# A nanobody on a DUF2199 domain-containing protein: reading the interface change by change

## The covered surface

The binder covers a patch of loops and strands with a helix end at its edge. Part of the patch is greasy, lined with leucine, phenylalanine, proline and tyrosine; part is acidic, with glutamate and aspartate close by. The target is a DUF2199 domain-containing protein from Rhodobacterales, and the binder is a nanobody. Structures and outcomes alike are computed, not measured at the bench, so whether any of these designs really binds is unknown.

Target sequence: MPLLDLDARWRRFNDPDRACPCCGQTFAGIFDLGFEHPEDWPHPPAEGTEVAVGADRLNADLCRLGERRFLRGVLMLPVRGADDALAYGLWAEVAHEDFYRYLDAALDEGPAFAGARGHLANPVPGLETAPVACDLVPGDAGERPQLVASEGALVAAQTDGISFDTLLDLYEAAGHDLRPHLAAD

Starting binder sequence: QVQLVESGGGLVQPGGSLRLSCAASGFSFSFFRMSWVRQAPGEGFEWVSSITYSGKTFDGDSAKGRFTTSRDDAKNTLYLQMSNLQPEDTGVYYCATSLLTSRYGGFSSWGQGTQVTVSS

Predicted complex (target, then binder):
Amino acid sequence: MPLLDLDARWRRFNDPDRACPCCGQTFAGIFDLGFEHPEDWPHPPAEGTEVAVGADRLNADLCRLGERRFLRGVLMLPVRGADDALAYGLWAEVAHEDFYRYLDAALDEGPAFAGARGHLANPVPGLETAPVACDLVPGDAGERPQLVASEGALVAAQTDGISFDTLLDLYEAAGHDLRPHLAAD
Amino acid sequence: QVQLVESGGGLVQPGGSLRLSCAASGFSFSFFRMSWVRQAPGEGFEWVSSITYSGKTFDGDSAKGRFTTSRDDAKNTLYLQMSNLQPEDTGVYYCATSLLTSRYGGFSSWGQGTQVTVSS
Repeated sequence: MPLLDLDARWRRFNDPDRACPCCGQTFAGIFDLGFEHPEDWPHPPAEGTEVAVGADRLNADLCRLGERRFLRGVLMLPVRGADDALAYGLWAEVAHEDFYRYLDAALDEGPAFAGARGHLANPVPGLETAPVACDLVPGDAGERPQLVASEGALVAAQTDGISFDTLLDLYEAAGHDLRPHLAAD
Repeated sequence: QVQLVESGGGLVQPGGSLRLSCAASGFSFSFFRMSWVRQAPGEGFEWVSSITYSGKTFDGDSAKGRFTTSRDDAKNTLYLQMSNLQPEDTGVYYCATSLLTSRYGGFSSWGQGTQVTVSS
């Protein structure tokens, strides 16, 4: 039995049948956070599957910004005392060659993607500012690369995990103030 | 609760200046890109400018050379300094941001707006 199963706030967070007594909101455990584009993307958000402005391109997985190339990956933050993790969608800047190798692999026009080095191009609000050196580790077929930080506060967060209170802080930093909803009887 | 509250709008003559403010709360303001968007009467929304958490700015065509976007992270406040205002700048000015869990493209949080009227 994971240790967080003994925490009343964790049980409330993971009980979709439990409604907050003050507002009726329910929770079904950890939900994903993520950015829709690299921080330096200079164009406004747009509706649709792809944004094209001059030579610049952005979709759910790929970004071209002038000569710069970015891939979307997943930064996983394990939660200590649980069999669960926060999945954080972030962008990483990579070398031109690594971008086109990734693209070729995704289109079945080249060898399977073998990974890359890069830098995180978004912050993790409440924990780390960008840029952060990282590795892009290949996922299974059809999955985004995993992002593994090689410097800063994210190294310990990925290796050792985060506490439930840190998870709640990360949600609060992103505008989701969960604690009041989980504290009630 | 996330709140964005704009102020500083008003009536100004052509060629005049205004400084708009946006007070933010309920999220870690210093980590988020903030944007100004405007809406002229009877028109759609027009992106004016954005500023990254590190202070780098990006301007739409209407803002280039005339408007300056800045932020004060200690005060959780976004600013738009407008100069050389013209009648076509008339409209409601909003601050906006995208807070991480939105499934729609575009901005997830908006203020109520502040009216700017440029008239002789």

Numbering runs sequentially along each chain, not by an antibody scheme. In the starting model, the binder's first loop (around 28–33) meets target residues 123–129, 173–174 and 37–41. The second loop (around 52–58) lies over Glu39 to Pro42, and the third (around 98–107) reaches Leu33, Phe35 and Tyr88. Each mutant below carries one change and is compared with the running best, which is at first the starting design.

## The 37–41 stretch, the 123–129 loop and nearby edges

Problem: How would glycine in place of Arg33, in the binder's first loop, change the interaction with the target?

Solution: It is predicted to weaken it greatly, so the starting design stays the running best. Arg33 lies against target His37, and its side chain hydrogen-bonds to the backbone of Glu39 and Trp41. Glycine has no side chain to do any of this, which probably explains why the model no longer finds a placement it trusts.

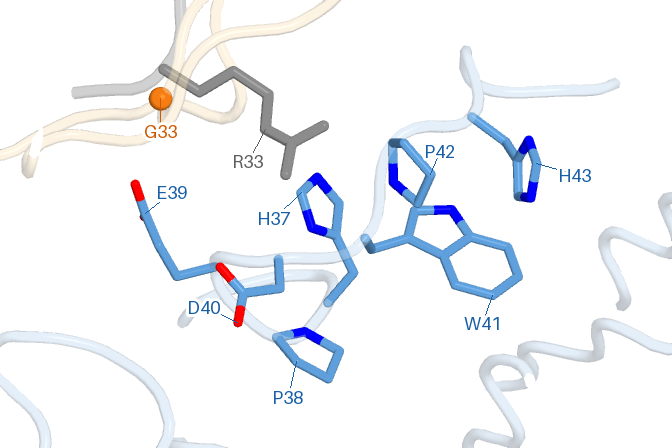
Glycine (orange) in place of Arg33 (gray), with target residues (blue) including His37, Glu39 and Trp41. These views use one predicted model apiece and draw its polar contacts as dashes; only those that persist from model to model count as bonds in the text.

Problem: Quick sanity check on phenylalanine in place of Leu99, in the third loop: gain, loss, or wash?

Solution: A large predicted loss; the running best is unchanged. Leu99 only grazes target Ala174, so little contact was at stake. Yet the mutant has no reliable predicted pose. The larger ring may be hard to accommodate, but the contacts don't show why.

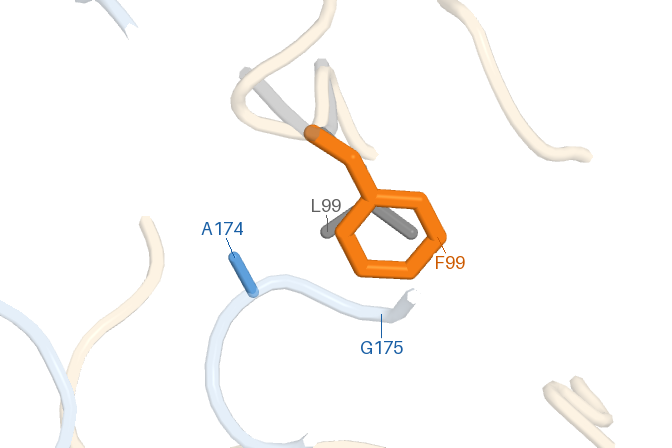
Phenylalanine in place of Leu99, with target residues Ala174 and Gly175.

Problem: Answer with up, down, or flat: how does leucine in place of the binder's Phe31 affect binding?

Solution: Down, and by a lot, in the prediction; the change is dropped. Phe31, in the first loop, sits against target Pro123, Pro125, Gly126 and Thr129. With leucine the modelled pose becomes uncertain. Leucine is greasy too, so the likely loss is the broad, flat aromatic ring.

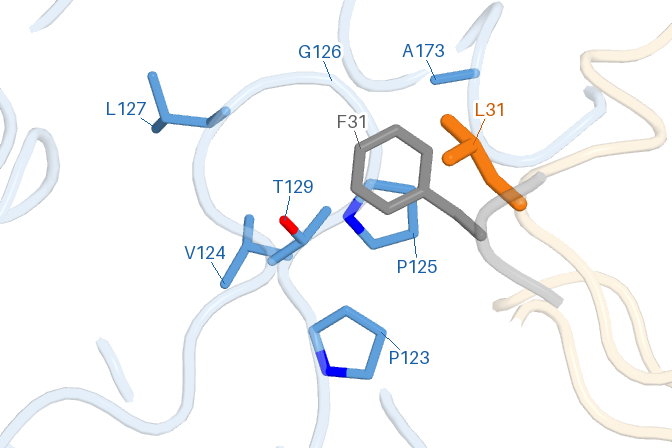
Leucine in place of the binder's Phe31, with target residues including Pro123, Pro125, Gly126 and Thr129.

Problem: Does glycine in place of Phe107, late in the third loop, do anything to binding at all?

Solution: Yes, it is predicted to strengthen it greatly, and this mutant becomes the running best. Phe107 rests on target Pro45, and glycine gives that up. Elsewhere in the loop, Ser102 now touches target Phe31, and the Arg103 side chain hydrogen-bonds to the backbone of Gly29 and Ile30. Perhaps removing the bulky ring lets the loop settle closer.

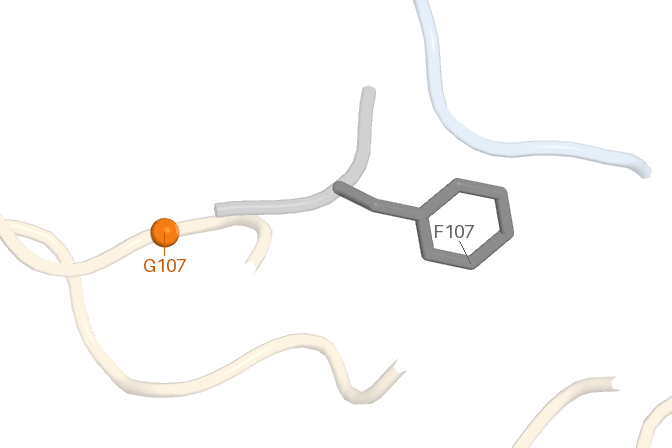
Glycine in place of Phe107, with the old binder laid onto the new pose and no target residue close enough to be drawn.

## The Glu39–Pro42 stretch, the greasy pocket and the 123–129 loop

Problem: I wonder if you could help me understand the effect of glutamine in place of Arg33 on how well the binder recognises the target.

Solution: Recognition is expected to suffer, though less drastically than with glycine, and the running best stands. Glutamine keeps the hydrogen bond to the backbone of Glu39 but loses the one to Trp41. Arg103 also loses its bond to the backbone of Ile30. Glutamine is shorter than arginine, which may be why it can't keep both partners.

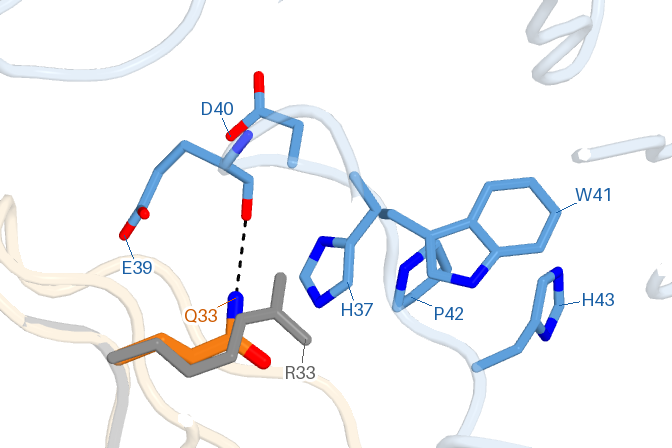
Glutamine in place of Arg33, with target residues including His37, Glu39, Asp40 and Trp41.

Problem: How would phenylalanine in place of Leu100, in the third loop, change the interaction with the target?

Solution: The model expects it to be much weaker, so Leu100 stays. Leu100 fills a greasy pocket formed by target Leu33, Gly34, Phe35, Tyr88, Pro125 and Ala174. Phenylalanine touches only Gly34 and Glu36, and neighbouring Thr101 loses its hydrogen bonds with Gly34. The ring is probably too bulky for the pocket.

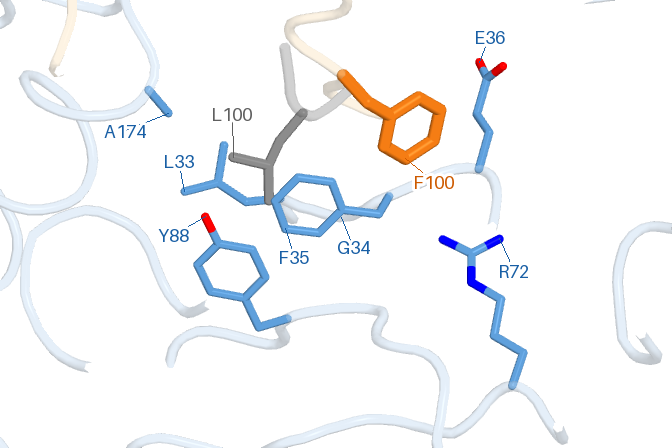
Phenylalanine in place of Leu100, with target residues including Leu33, Gly34, Phe35, Glu36 and Tyr88.

Problem: Quick sanity check on tyrosine in place of Phe58, in the second loop: gain, loss, or wash?

Solution: Loss, and a large one by prediction; the change isn't kept. Phe58 packs against target Asp40 and Pro42. Tyrosine keeps both contacts and even adds a hydrogen bond to the backbone of Asp40, while the binder's Phe32 lets go of target Phe35. These contacts don't explain so large a drop.

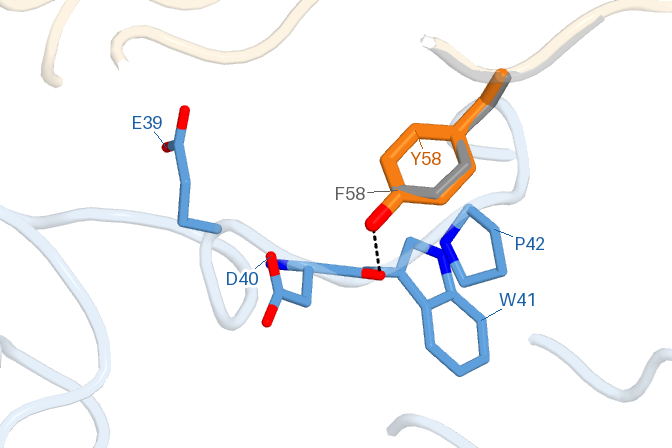
Tyrosine in place of Phe58, with target residues Glu39, Asp40, Trp41 and Pro42.

Problem: Answer with up, down, or flat: how does valine in place of the binder's Phe31 affect binding?

Solution: Sharply down, according to the model, and Phe31 remains. In the running best it covers target Pro123, Val124, Pro125, Gly126 and Thr129. Valine leaves no dependable pose, as leucine did. Both are smaller and lack a ring, which fits the idea that this surface needs an aromatic side chain.

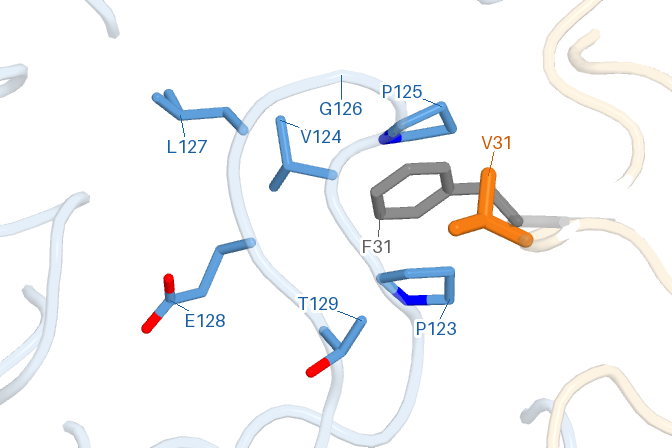
Valine in place of the binder's Phe31, with target residues including Pro123, Val124, Pro125, Gly126 and Thr129.

## The 28–31 loop, and back to the pocket and the acidic stretch

Problem: Does glutamine in place of Arg103, in the third loop, do anything to binding at all?

Solution: Not really; it is predicted to be neutral, and the running best isn't replaced. Arg103 hydrogen-bonds to the backbone of target Gly29 and Ile30 and lies on Phe31. Glutamine keeps only the contact with Phe31. The two lost bonds therefore seem to add little to the predicted binding.

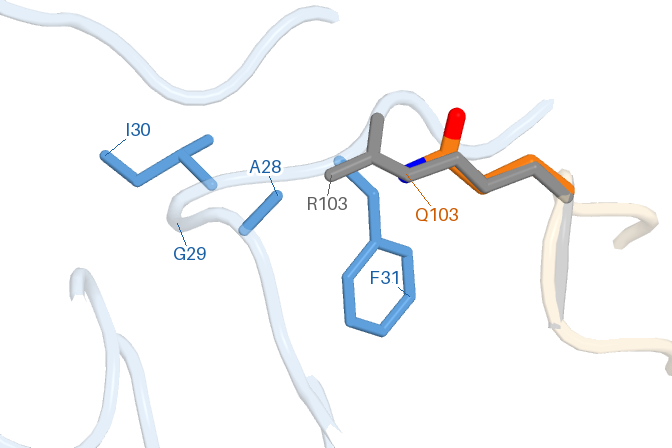
Glutamine in place of Arg103, with target residues Ala28, Gly29, Ile30 and Phe31.

Problem: I wonder if you could help me understand the effect of histidine in place of Arg33 on how well the binder recognises the target.

Solution: Recognition is predicted to suffer badly, and arginine stays. Its bonds to the backbone of Glu39 and Trp41 disappear, along with any trustworthy pose. Histidine can hydrogen-bond, but it is shorter than arginine, so reach is again a plausible reason.

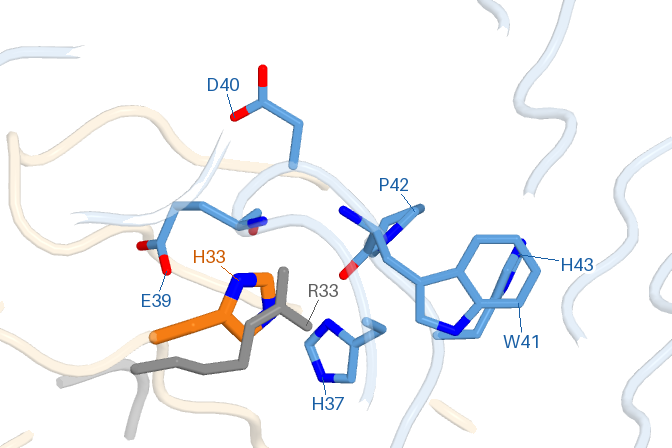
Histidine in place of Arg33, with target residues including His37, Glu39, Asp40 and Trp41.

Problem: How would serine in place of Leu100 change the interaction with the target?

Solution: It would weaken it greatly, the model suggests, so leucine remains. Serine still touches Leu33 and Tyr88 and gains a hydrogen bond to Tyr88, but contact with Gly34, Phe35, Pro125 and Ala174 is gone. A small polar side chain is probably a poor filling for a greasy pocket.

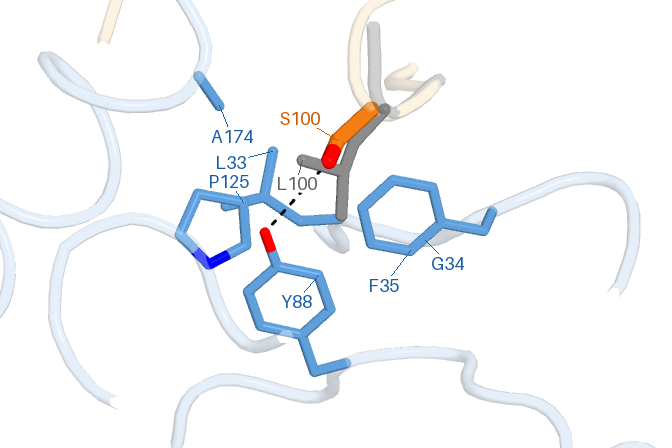
Serine in place of Leu100, with target residues Leu33, Gly34, Phe35, Tyr88, Pro125 and Ala174.

Problem: Quick sanity check on aspartate in place of Ser98, at the start of the third loop: gain, loss, or wash?

Solution: A plain predicted gain, and this mutant becomes the running best. Ser98 has no lasting contact with the target; Asp98 just brushes Phe35 and His37. Its negative charge may suit the nearby histidine, but such faint contacts leave the reason open.

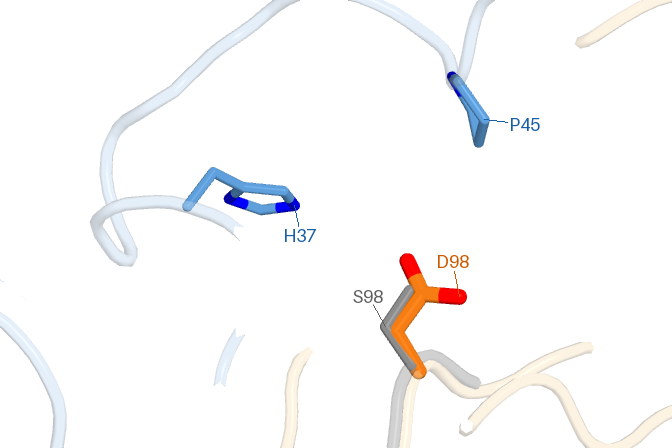
Aspartate in place of Ser98, with target residues His37 and Pro45.

## Glu39 again, the phenylalanine pair and the helix end

Problem: Answer with up, down, or flat: how does arginine in place of Tyr53, in the second loop, affect binding?

Solution: Far down, in the prediction, and tyrosine stays. Tyr53 packs on target Glu39, Pro123 and Thr129, bonds to Glu39 through its own backbone, and reaches the backbone of Ala130 with its side chain. Arginine forms a salt bridge with Glu39 but loses the rest, apart from packing on Glu39. One charge pair apparently can't replace that spread of contacts.

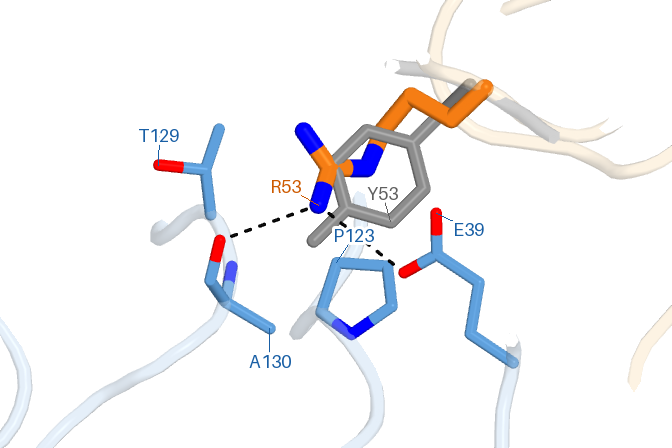
Arginine in place of Tyr53, with target residues Glu39, Pro123, Thr129 and Ala130.

Problem: Does proline in place of Tyr104, in the third loop, do anything to binding at all?

Solution: Yes, it is predicted to weaken it greatly, and the change is discarded. Tyr104 lies against target Phe27 and Phe31, while proline holds no steady contact. Leu100 also loses Leu33 and Tyr88. Proline has no aromatic ring to offer the two phenylalanines, a likely part of the cost.

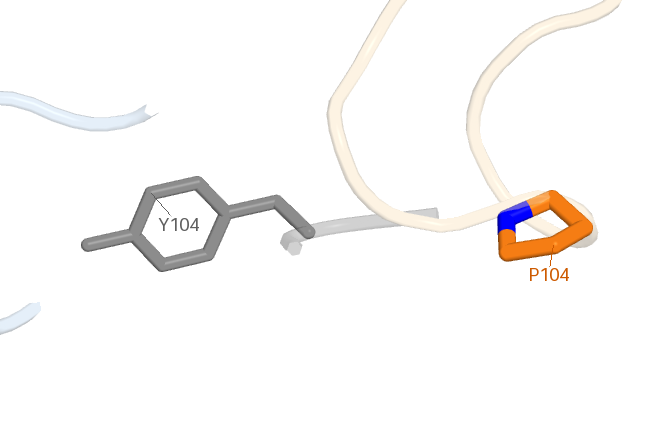
Proline in place of Tyr104, with the old binder laid onto the new pose and no target residue close enough to be drawn.

Problem: I wonder if you could help me understand the effect of isoleucine in place of Ser28, in the first loop, on how well the binder recognises the target.

Solution: Recognition is expected to suffer, plainly but not drastically, so serine stays. Residue 28 keeps its packing and backbone-to-backbone hydrogen bond with target Ala173. The losses lie elsewhere: the binder's Phe31 leaves Glu128, and Leu100 leaves Ala174. The contacts give no clear cause.

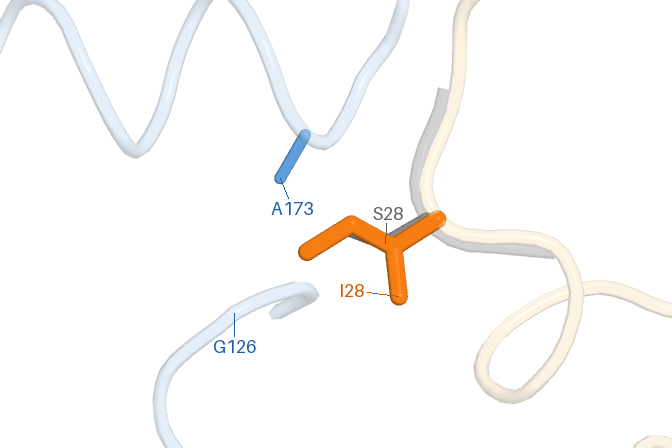
Isoleucine in place of Ser28, with target residues Gly126 and Ala173.

Problem: How would tyrosine in place of Phe58 change the interaction with the target, now that Asp98 is present?

Solution: It would again weaken it greatly, by prediction, and Phe58 is kept. Tyrosine still packs on Asp40 and Pro42 and now hydrogen-bonds to both the backbone and side chain of Asp40. Added bonds clearly don't guarantee a better prediction, and the contacts still don't account for the loss.

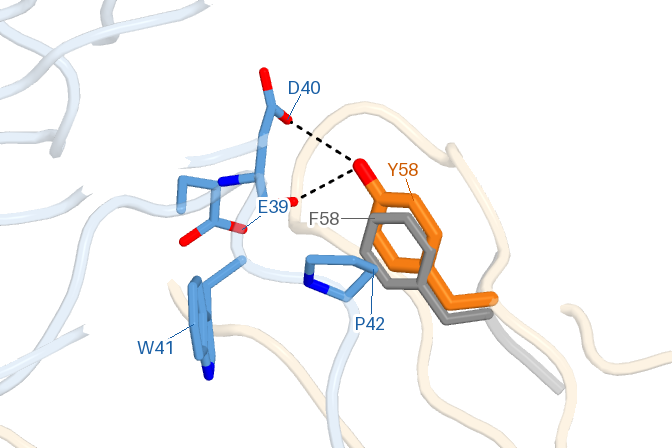
Tyrosine in place of Phe58 on the updated running best, with target residues Glu39, Asp40, Trp41 and Pro42.

Problem: Quick sanity check on phenylalanine in place of Thr101, in the third loop: gain, loss, or wash?

Solution: A large loss, as modelled, and threonine remains. Its side chain hydrogen-bonds to the backbone of Gly34 and to Glu36, which it also packs against. Phenylalanine keeps only the backbone-to-backbone bond with Gly34. Its side chain can't hydrogen-bond, which probably matters beside a glutamate.

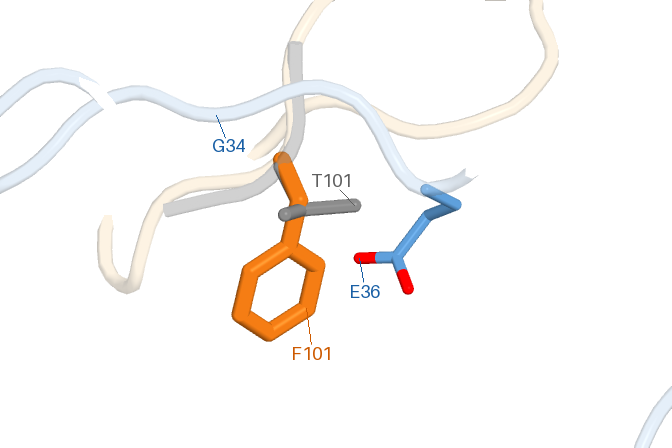
Phenylalanine in place of Thr101, with target residues Gly34 and Glu36.

Problem: Answer with up, down, or flat: how does methionine in place of Leu100 affect binding?

Solution: Up, by a plain predicted margin, and this mutant becomes the running best. Methionine keeps Leu33, Gly34, Phe35, Tyr88 and Pro125 but leaves Ala174, and the binder's Phe31 leaves Glu128. Contacts alone would not forecast a gain; perhaps a slim, flexible, greasy chain suits the pocket better.

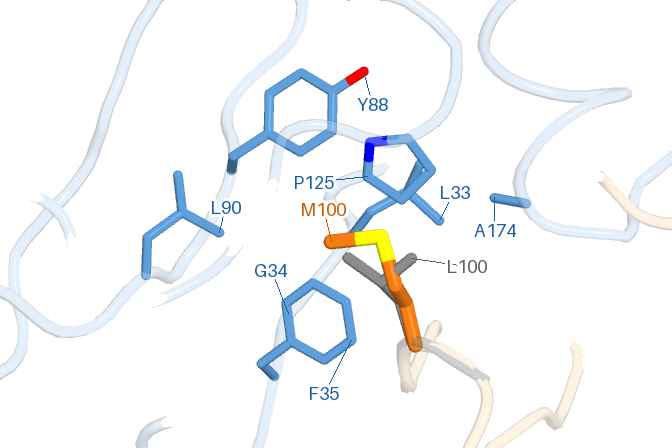
Methionine in place of Leu100, with target residues including Leu33, Gly34, Phe35, Tyr88 and Pro125.

## The complete interface

The last mutant is the overall best. It carries glycine in place of Phe107, aspartate in place of Ser98 and methionine in place of Leu100, and is predicted to bind far better than the starting design.

Final binder sequence: QVQLVESGGGLVQPGGSLRLSCAASGFSFSFFRMSWVRQAPGEGFEWVSSITYSGKTFDGDSAKGRFTTSRDDAKNTLYLQMSNLQPEDTGVYYCATDLMTSRYGGGSSWGQGTQVTVSS

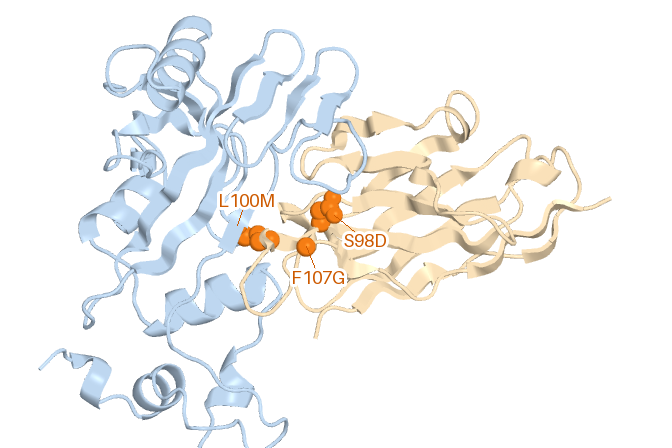
The whole final complex, with the target pale blue, the binder pale orange and the side chains that differ from the start as orange spheres.

## What this target wants from a binder

The predictions favor a slim, greasy side chain at binder position 100, in the pocket of Leu33, Phe35, Tyr88 and Pro125. Methionine does better than leucine, while bulky phenylalanine and polar serine both do far worse.

At position 33 they favor arginine, whose side chain reaches the backbone of Glu39 and Trp41; glycine, glutamine and histidine all fall short. Position 31 calls for phenylalanine against the 123–129 loop, since leucine and valine both fail there. Tyr53 and Tyr104 are best left as aromatics, judging by the single replacement tried at each. Thr101 offers hydrogen bonds beside Glu36 that phenylalanine can't.

Phe58 should stay free of tyrosine's extra hydroxyl, and Ser28 and Leu99 are better not swapped for the bulkier residues tried, though the contacts don't say why. Position 103 tolerates glutamine. Glycine at 107 and aspartate at 98 are favored, but for reasons that remain tentative.

The general caution is to avoid trading a well-fitted side chain for one new hydrogen bond or salt bridge: at positions 53, 58 and 100, such trades are predicted to cost far more than they return.